Redesigning a minibinder against a LuxR-type domain

The starting design is a helical minibinder of 73 residues that rests its first two helices against the target, an HTH LuxR-type domain-containing protein from Actinomycetota.

Target sequence: MRDLGDRSRVGAKGAGALTSREREILRLVAQGLTNAEIAGRLYISTRTAGNHVSNILTKLGLRSRAEAAAYAALHPAG

Starting binder: SPEADVRTARTIYRLLVRAVRGDVKYGRPALIVIRWFQEDANPQVRKLAVKLYPELERVVRRASRLDAARNNQ

Computed backbone of the complex, before any changes:
Amino acid sequence: MRDLGDRSRVGAKGAGALTSREREILRLVAQGLTNAEIAGRLYISTRTAGNHVSNILTKLGLRSRAEAAAYAALHPAG
Amino acid sequence: SPEADVRTARTIYRLLVRAVRGDVKYGRPALIVIRWFQEDANPQVRKLAVKLYPELERVVRRASRLDAARNNQ
């Protein structure tokens, strides 16, 4: 991976990379829901919710659930 | 690196504070972020987040008071 030190378009690029389902899950993460709570809300397994969160982190280049929540908070209406 | 994780958390904190000061509606989302950092895999990030949480609460409280004052002439 190249170092793109002068890039500042993470929000626009990151938001476009997520599926509609992933955006829904990201909003739930930003509301403080755990994987089990997301799973219950969306009628999926906890494992499946965790896989979606992991995919979101990968697509956005983020390390953790906290960073995903921050991304969502700072880029509203994604 | 663990040091980069801490720097990232500090940067995010500063951005959240700026957002809350600009509009109080960011208060709850910002508090949720710092609460998640309290559960981070990196113990240095967890320790920082525990320290920052009450500081952020004060920022949110001040922003709420200023917003209420603006609406209550």
């Amino acid at each position: 991976m190249r170092d793109l030190g002068d890039r500042s378009r993470v929000g626009a690029k990151g938001a476009g990379a997520l599926t509609s389902r992933e955006r829904e899950i990201l909003r739930l993460v930003a509301q403080g829901l755990t994987n089990a709570e997301i799973a219950g809300r969306l009628y999926i397994s906890t494992r499946t919710a965790g896989n979606h969160v992991s995919n979101i982190l990968t697509k956005l280049g983020l390390r953790s659930r906290a960073e995903a929540a921050a991304y969502a908070a700072l880029h509203p209406a994604g | 690196s663990p040091e980069a994780d801490v720097r990232t958390a500090r940067t995010i904190y500063r951005l959240l504070v700026r957002a809350v000061r600009g509009d109080v509606k960011y208060g709850r989302p910002a508090l949720i972020v710092i609460r998640w950092f309290q559960e981070d895999a990196n113990p240095q990030v967890r320790k920082l987040a525990v320290k920052l949480y009450p500081e952020l609460e004060r920022v949110v409280r001040r922003a709420s008071r200023l917003d209420a004052a603006r609406n209550n002439q």

On the binder's first helix, D5 forms a salt bridge with target R63, I12 meets target A70, and L15 and L16 lie against target L74. On the second, I32 touches target Q31, V33 covers target A69 and A70, and F37 sits against target A66 and E67. Binder W36 hydrogen-bonds to the backbone of target V29, and D40, in a loop, also pairs with target R63.

All structures here are computed, so every effect on binding is a prediction rather than a measurement. Each trial changes the parent, meaning the best design so far.

1. What does Y26F do on the binder's second helix? It is predicted to be neutral, and the parent stays. Tyrosine grazes target A73 and P76, while phenylalanine grazes only A73. The hydroxyl seems to contribute little at this edge of the interface.

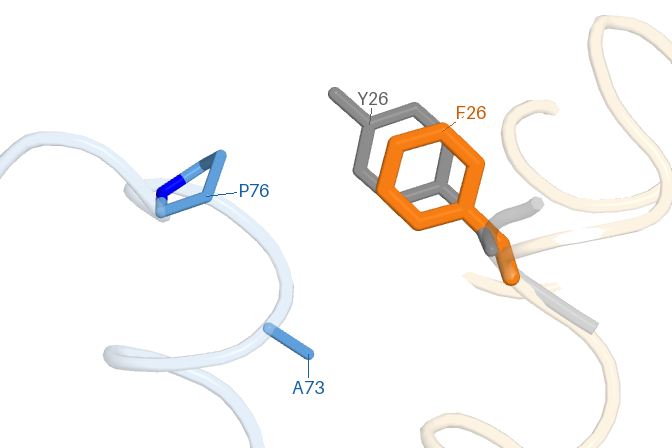
Y26F beside target A73 and P76, with the old side chain in gray, the new one in orange and target residues in blue. Each close-up shows one of several predicted models, with close polar atoms joined by dashes; the text goes by what most predictions agree on, which may be fewer bonds.

2. How does D5Q fare on the first helix? It ranks about level with the parent and is not kept. Glutamine still lies against target R63 but has no charge for a salt bridge, which suggests that this particular bridge is dispensable in the starting design.

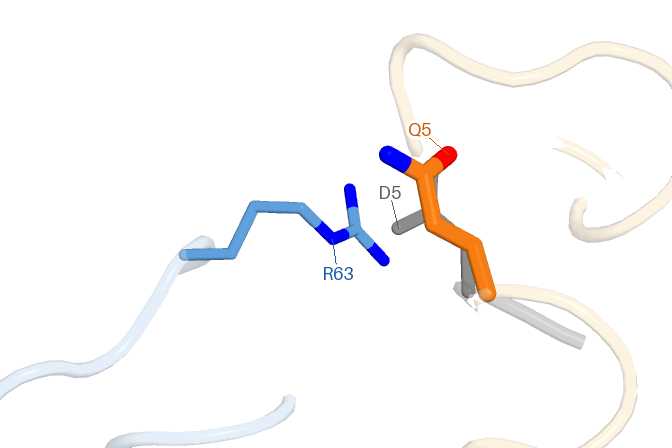
D5Q next to target R63.

3. What happens with F37W and V45M together? The pair comes out far behind in the prediction. In the parent, F37 rests on target A66 and E67, and V45, on the third helix, skims target R63. The variant cannot be placed reliably. Both side chains grow, so crowding is plausible, but either could be responsible.

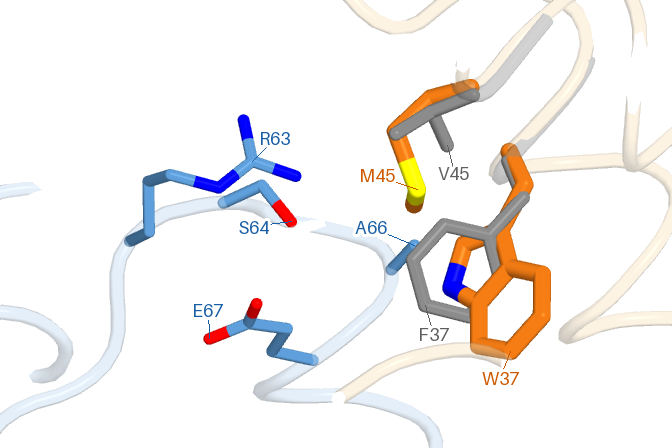
F37W and V45M overlaid on the parent's pose, with target R63, S64, A66 and E67.

4. What about Y26M with V45W? The calculation strongly disfavors them. Y26 only brushes target A73 and P76, as V45 does target R63, yet the variant has no dependable binding arrangement. Such light contacts do not explain so large a drop.

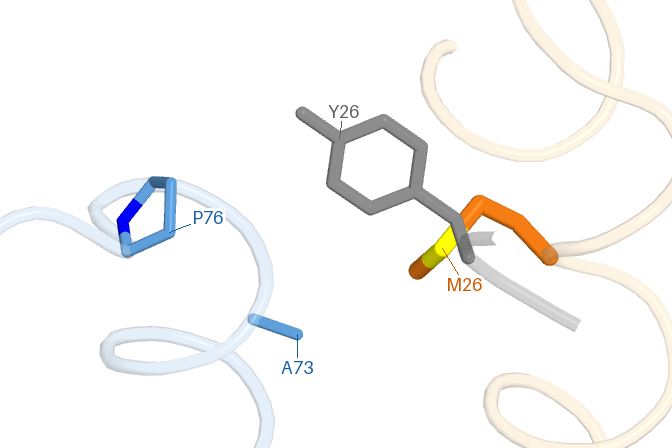
Y26M near target A73 and P76.

5. How does the first helix respond to I12P? The design ranks far lower. Isoleucine sits against target A70, whereas the proline variant finds no clear place on the target. Proline lacks the backbone NH needed for helical hydrogen bonding, so it probably distorts the helix as well as removing that contact.

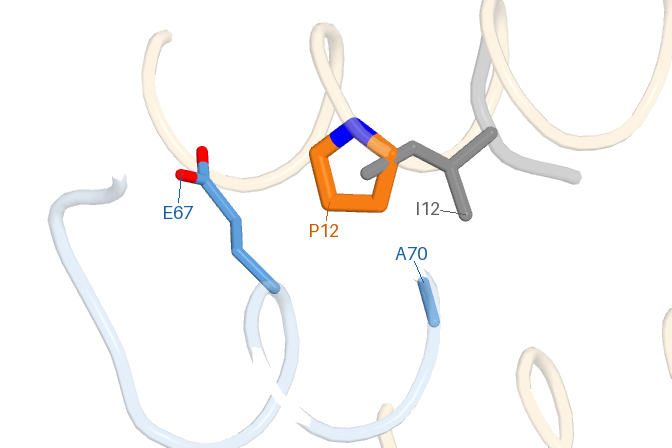
I12P with target E67 and A70.

6. Do D5N and V33I shift the ranking? Together they are predicted to be neutral, so neither is kept. Asparagine replaces the salt bridge to target R63 with a hydrogen bond, and isoleucine covers target A69 and A70 as valine does. Binder W36 gains contact with target A69 while binder I32 loses target Q31, in what may be an even exchange.

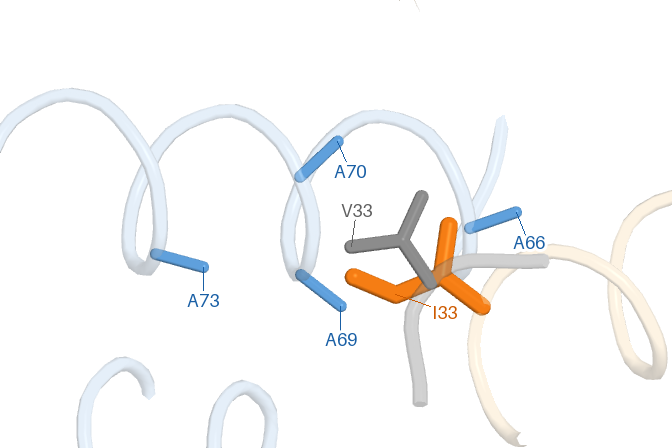
V33I with target A66, A69, A70 and A73.

7. Where do A19K and I32S leave the design? It comes out behind in the prediction. In the parent, A19 on the first helix just reaches target L74 and I32 leans on target Q31; the variant's placement is uncertain. Small, polar serine may give up useful packing, though this trial cannot separate the changes.

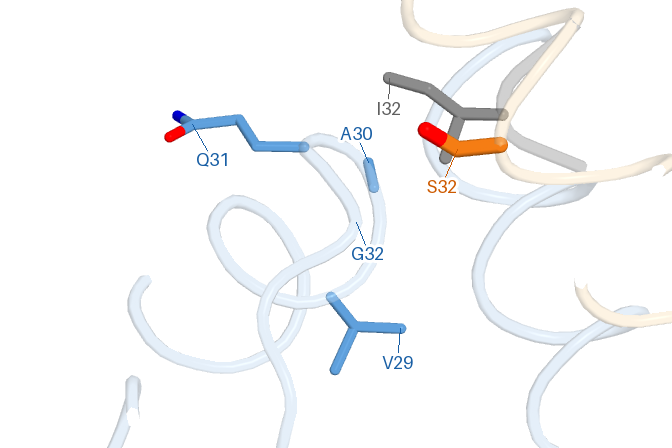
I32S beside target V29, A30, Q31 and G32.

8. What follows from V33A with W36E? The variant ranks far lower. V33 covers target A69 and A70, while W36 spreads across target G32, L33, T34, R65 and A66 and bonds to the V29 backbone. No convincing complex emerges afterward, perhaps because the pair removes nonpolar surface and introduces a charge that is costly to bury.

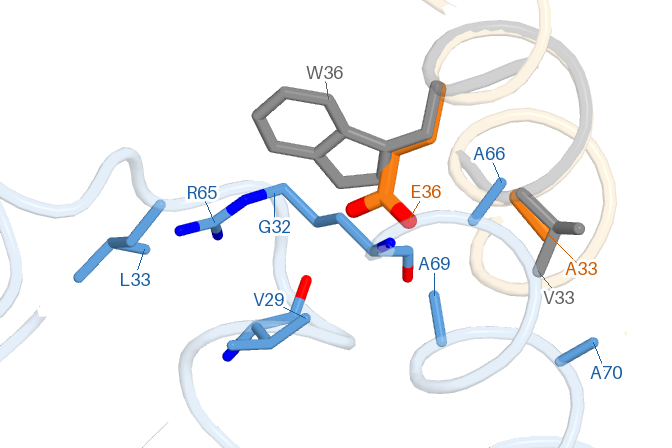
W36E and V33A overlaid on the parent's pose, with target V29, G32, L33, R65, A66, A69 and A70.

9. What is the effect of L16M? It is predicted to be deleterious. Leucine nestles against target L74, but with methionine the binder's position is unresolved. Both are hydrophobic, so leucine's branched, less flexible shape may be what matters.

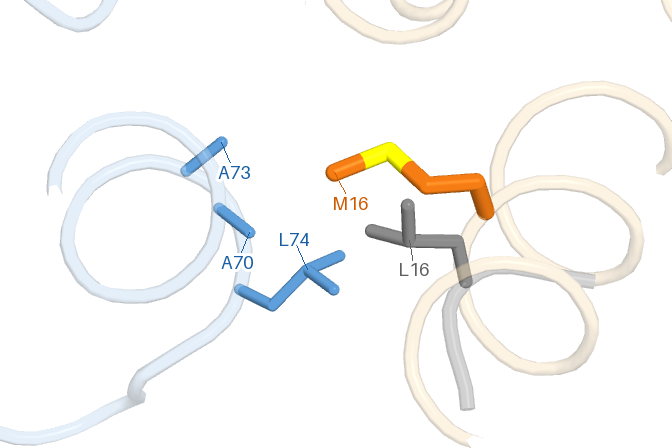
L16M with target A70, A73 and L74.

10. How do I32M and D40R compare with the parent? They are strongly disfavored by the calculation. The parent has I32 on target Q31 and D40 paired with target R63, while the variant lacks a reliable fit. Repulsion between the new arginine and target R63 is a reasonable guess, although methionine may contribute.

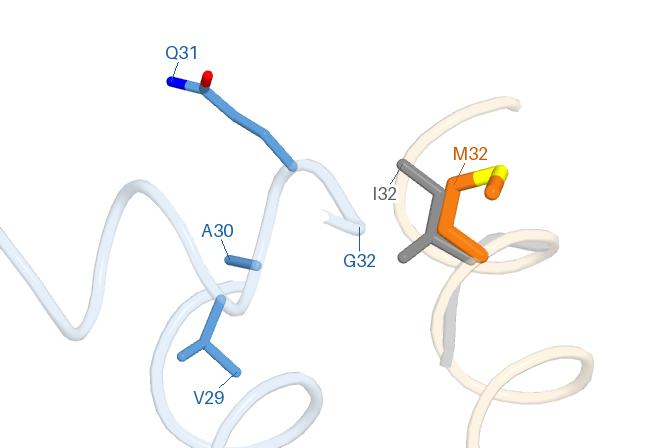
I32M overlaid on the parent's pose, with target V29, A30, Q31 and G32.

11. What if Y26F is paired with W36D? The design falls far behind in the prediction. No trustworthy arrangement replaces the broad contacts of W36 or the light touch of Y26 on target A73 and P76. Since Y26F alone is neutral, suspicion falls on aspartate, a short, charged substitute for a large ring.

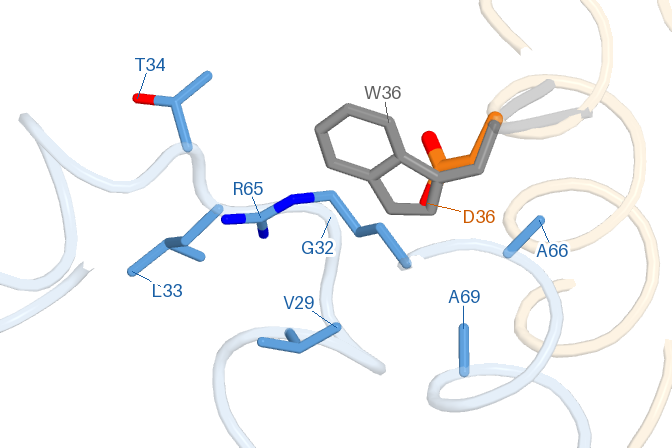
W36D overlaid on the parent's pose, with target V29, G32, L33, T34, R65, A66 and A69.

12. What do D5E and A19K do together? They rank far higher, and both pass into the new parent. Glutamate keeps the salt bridge to target R63 with a longer reach, and lysine lies against target L74, which alanine only grazes. Better bridge geometry or packing by lysine's hydrocarbon stem could explain the gain, but neither change is tested alone.

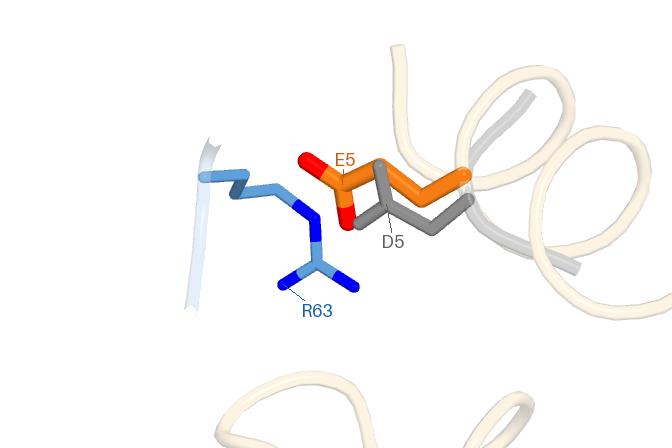
D5E next to target R63.

13. How does the second helix take I32F and V33M? The calculation heavily disfavors the pair. In the new parent, I32 touches target Q31 and G32, and V33 covers target A69 and A70. The variant has no well-defined position, possibly because larger side chains hold the helix away from this close-fitting surface.

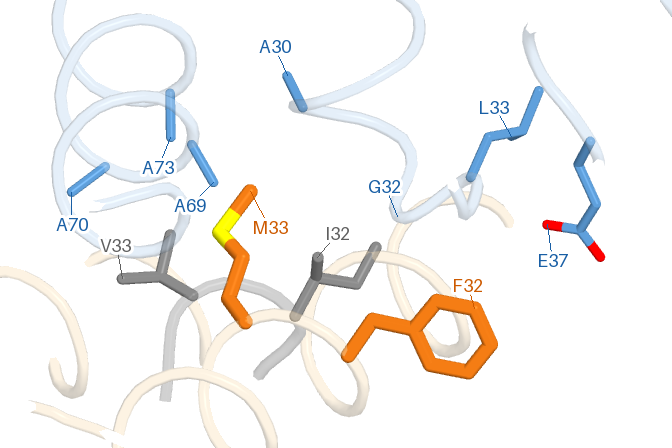
V33M and I32F with target A30, G32, L33, E37, A69, A70 and A73.

14. What comes of E5Q with I12L? The design ranks far lower. Glutamine touches target R63 without the salt bridge, and leucine meets target E67 as well as A70. Elsewhere, binder I32 loses target Q31, and binder W36 gains target A69 but loses target T34 and its hydrogen bond to target V29. This suggests a shift across the interface, which cannot be assigned to either change.

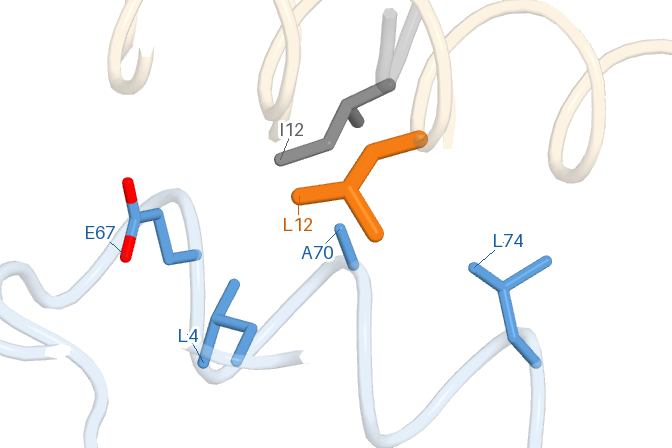
I12L with target L4, E67, A70 and L74.

15. Does T8I on the first helix make a difference? It is predicted to be deleterious. Threonine skims target E67, and isoleucine adds only glancing contact with target R2 and L4. A nonpolar side chain may gain too little packing to suit these partly charged surroundings.

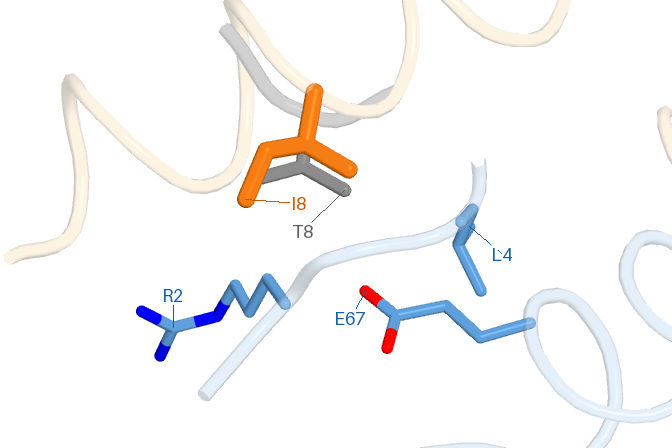
T8I near target R2, L4 and E67.

16. And L15K, further along that helix? It comes out ahead in the prediction and joins the parent. Both residues rest against target L74, so the contacts leave the gain unexplained. Lysine may preserve the packing with its stem while offering a charged tip to water.

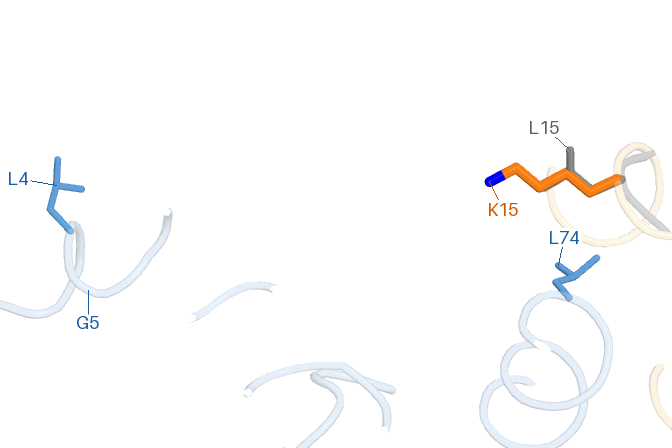
L15K with target L4, G5 and L74.

17. Where do E5N and F37R land? They rank far below the parent. E5 pairs with target R63 and F37 covers target A66 and E67, but the variant cannot be positioned with confidence. Asparagine at position 5 is tolerated in trial 6, which hints that losing the aromatic ring matters more, though the parent has since changed.

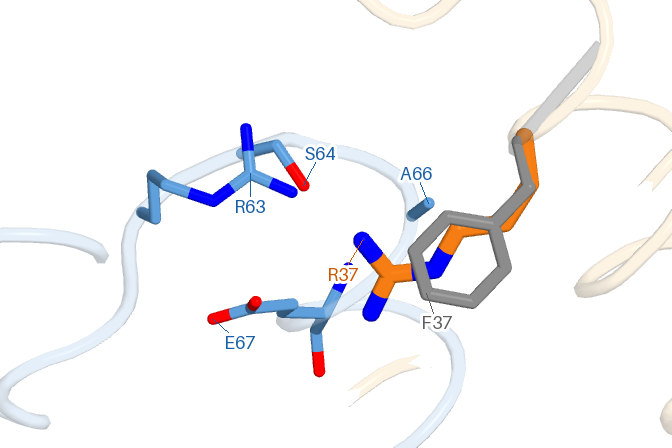
F37R overlaid on the parent's pose, with target R63, S64, A66 and E67.

18. What is the result of W36L with R61A? The pair is favored by the calculation and carried forward. Leucine keeps only target A66 from tryptophan's broad footprint, giving up the hydrogen bond to target V29, and binder I32 loses a contact with target A30. Position 61, on the binder's third helix, has no consistent target contact before or after. The contacts do not account for the gain, and neither change can claim it alone.

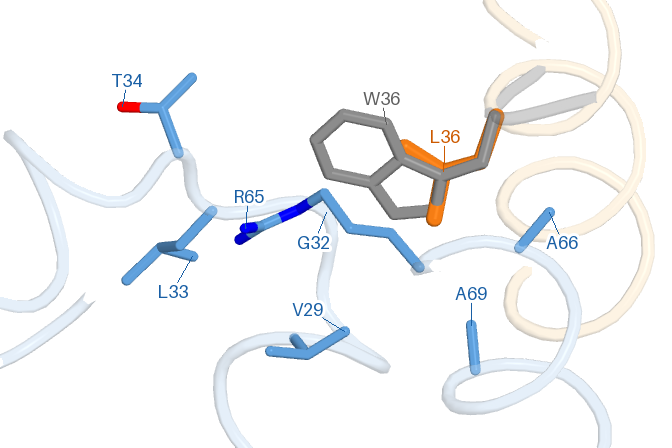
W36L with target V29, G32, L33, T34, R65, A66 and A69.

19. How does I32Y fare? It is predicted to be strongly deleterious, and the parent stays. Isoleucine leans on target Q31, whereas tyrosine meets target A30, G32 and A69 instead. The ring reaches more of the surface, but its bulk may disturb how the second helix sits.

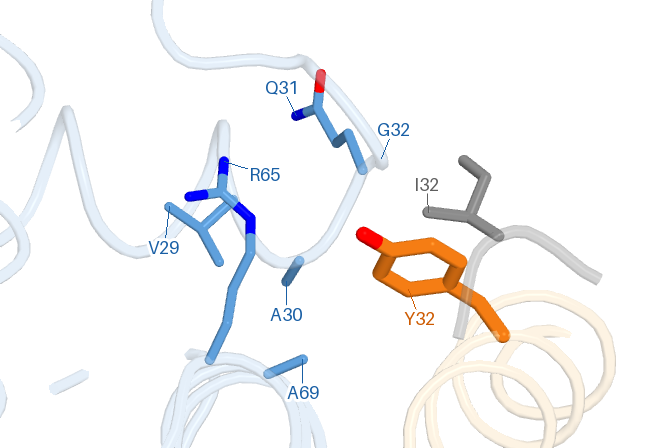
I32Y with target V29, A30, Q31, G32, R65 and A69.

The best design overall comes from trial 18. It carries D5E, L15K, A19K, W36L and R61A, ranks far higher than the start, and has a confidently predicted interface.

Final binder: SPEAEVRTARTIYRKLVRKVRGDVKYGRPALIVIRLFQEDANPQVRKLAVKLYPELERVVARASRLDAARNNQ

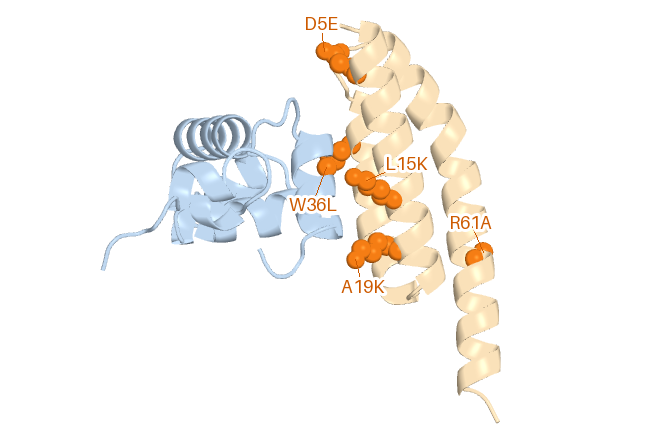
The final complex, with the target in pale blue, the binder in pale orange and side chains that differ from the start as orange spheres.

The predictions favor a binder that covers the target's alanine-rich helix with well-fitted nonpolar side chains: I12 on target A70, V33 on target A69 and A70, L36 on target A66, and F37 on target A66 and E67. Position 36 can do without tryptophan and its hydrogen bond, at least with leucine there and R61A alongside. At position 32, beside target Q31, every variant that replaces isoleucine ranks lower.

On one side of this patch, the favored design offers acidic E5 and D40 to target R63, although the starting design tolerates an uncharged residue at position 5. On the other, it surrounds target L74 with L16, K15 and K19, so lysine can serve as a packing partner there.

The calculation argues against proline at binder position 12, isoleucine at 8, methionine at 16 and tyrosine at 32. With less certainty, because the changes come in pairs, it also discourages acids at 36, arginine at 40, tryptophan or arginine at 37, and larger side chains at 45. Touching more of the target is not enough to raise predicted binding; the shape and charge of each side chain appear to matter more.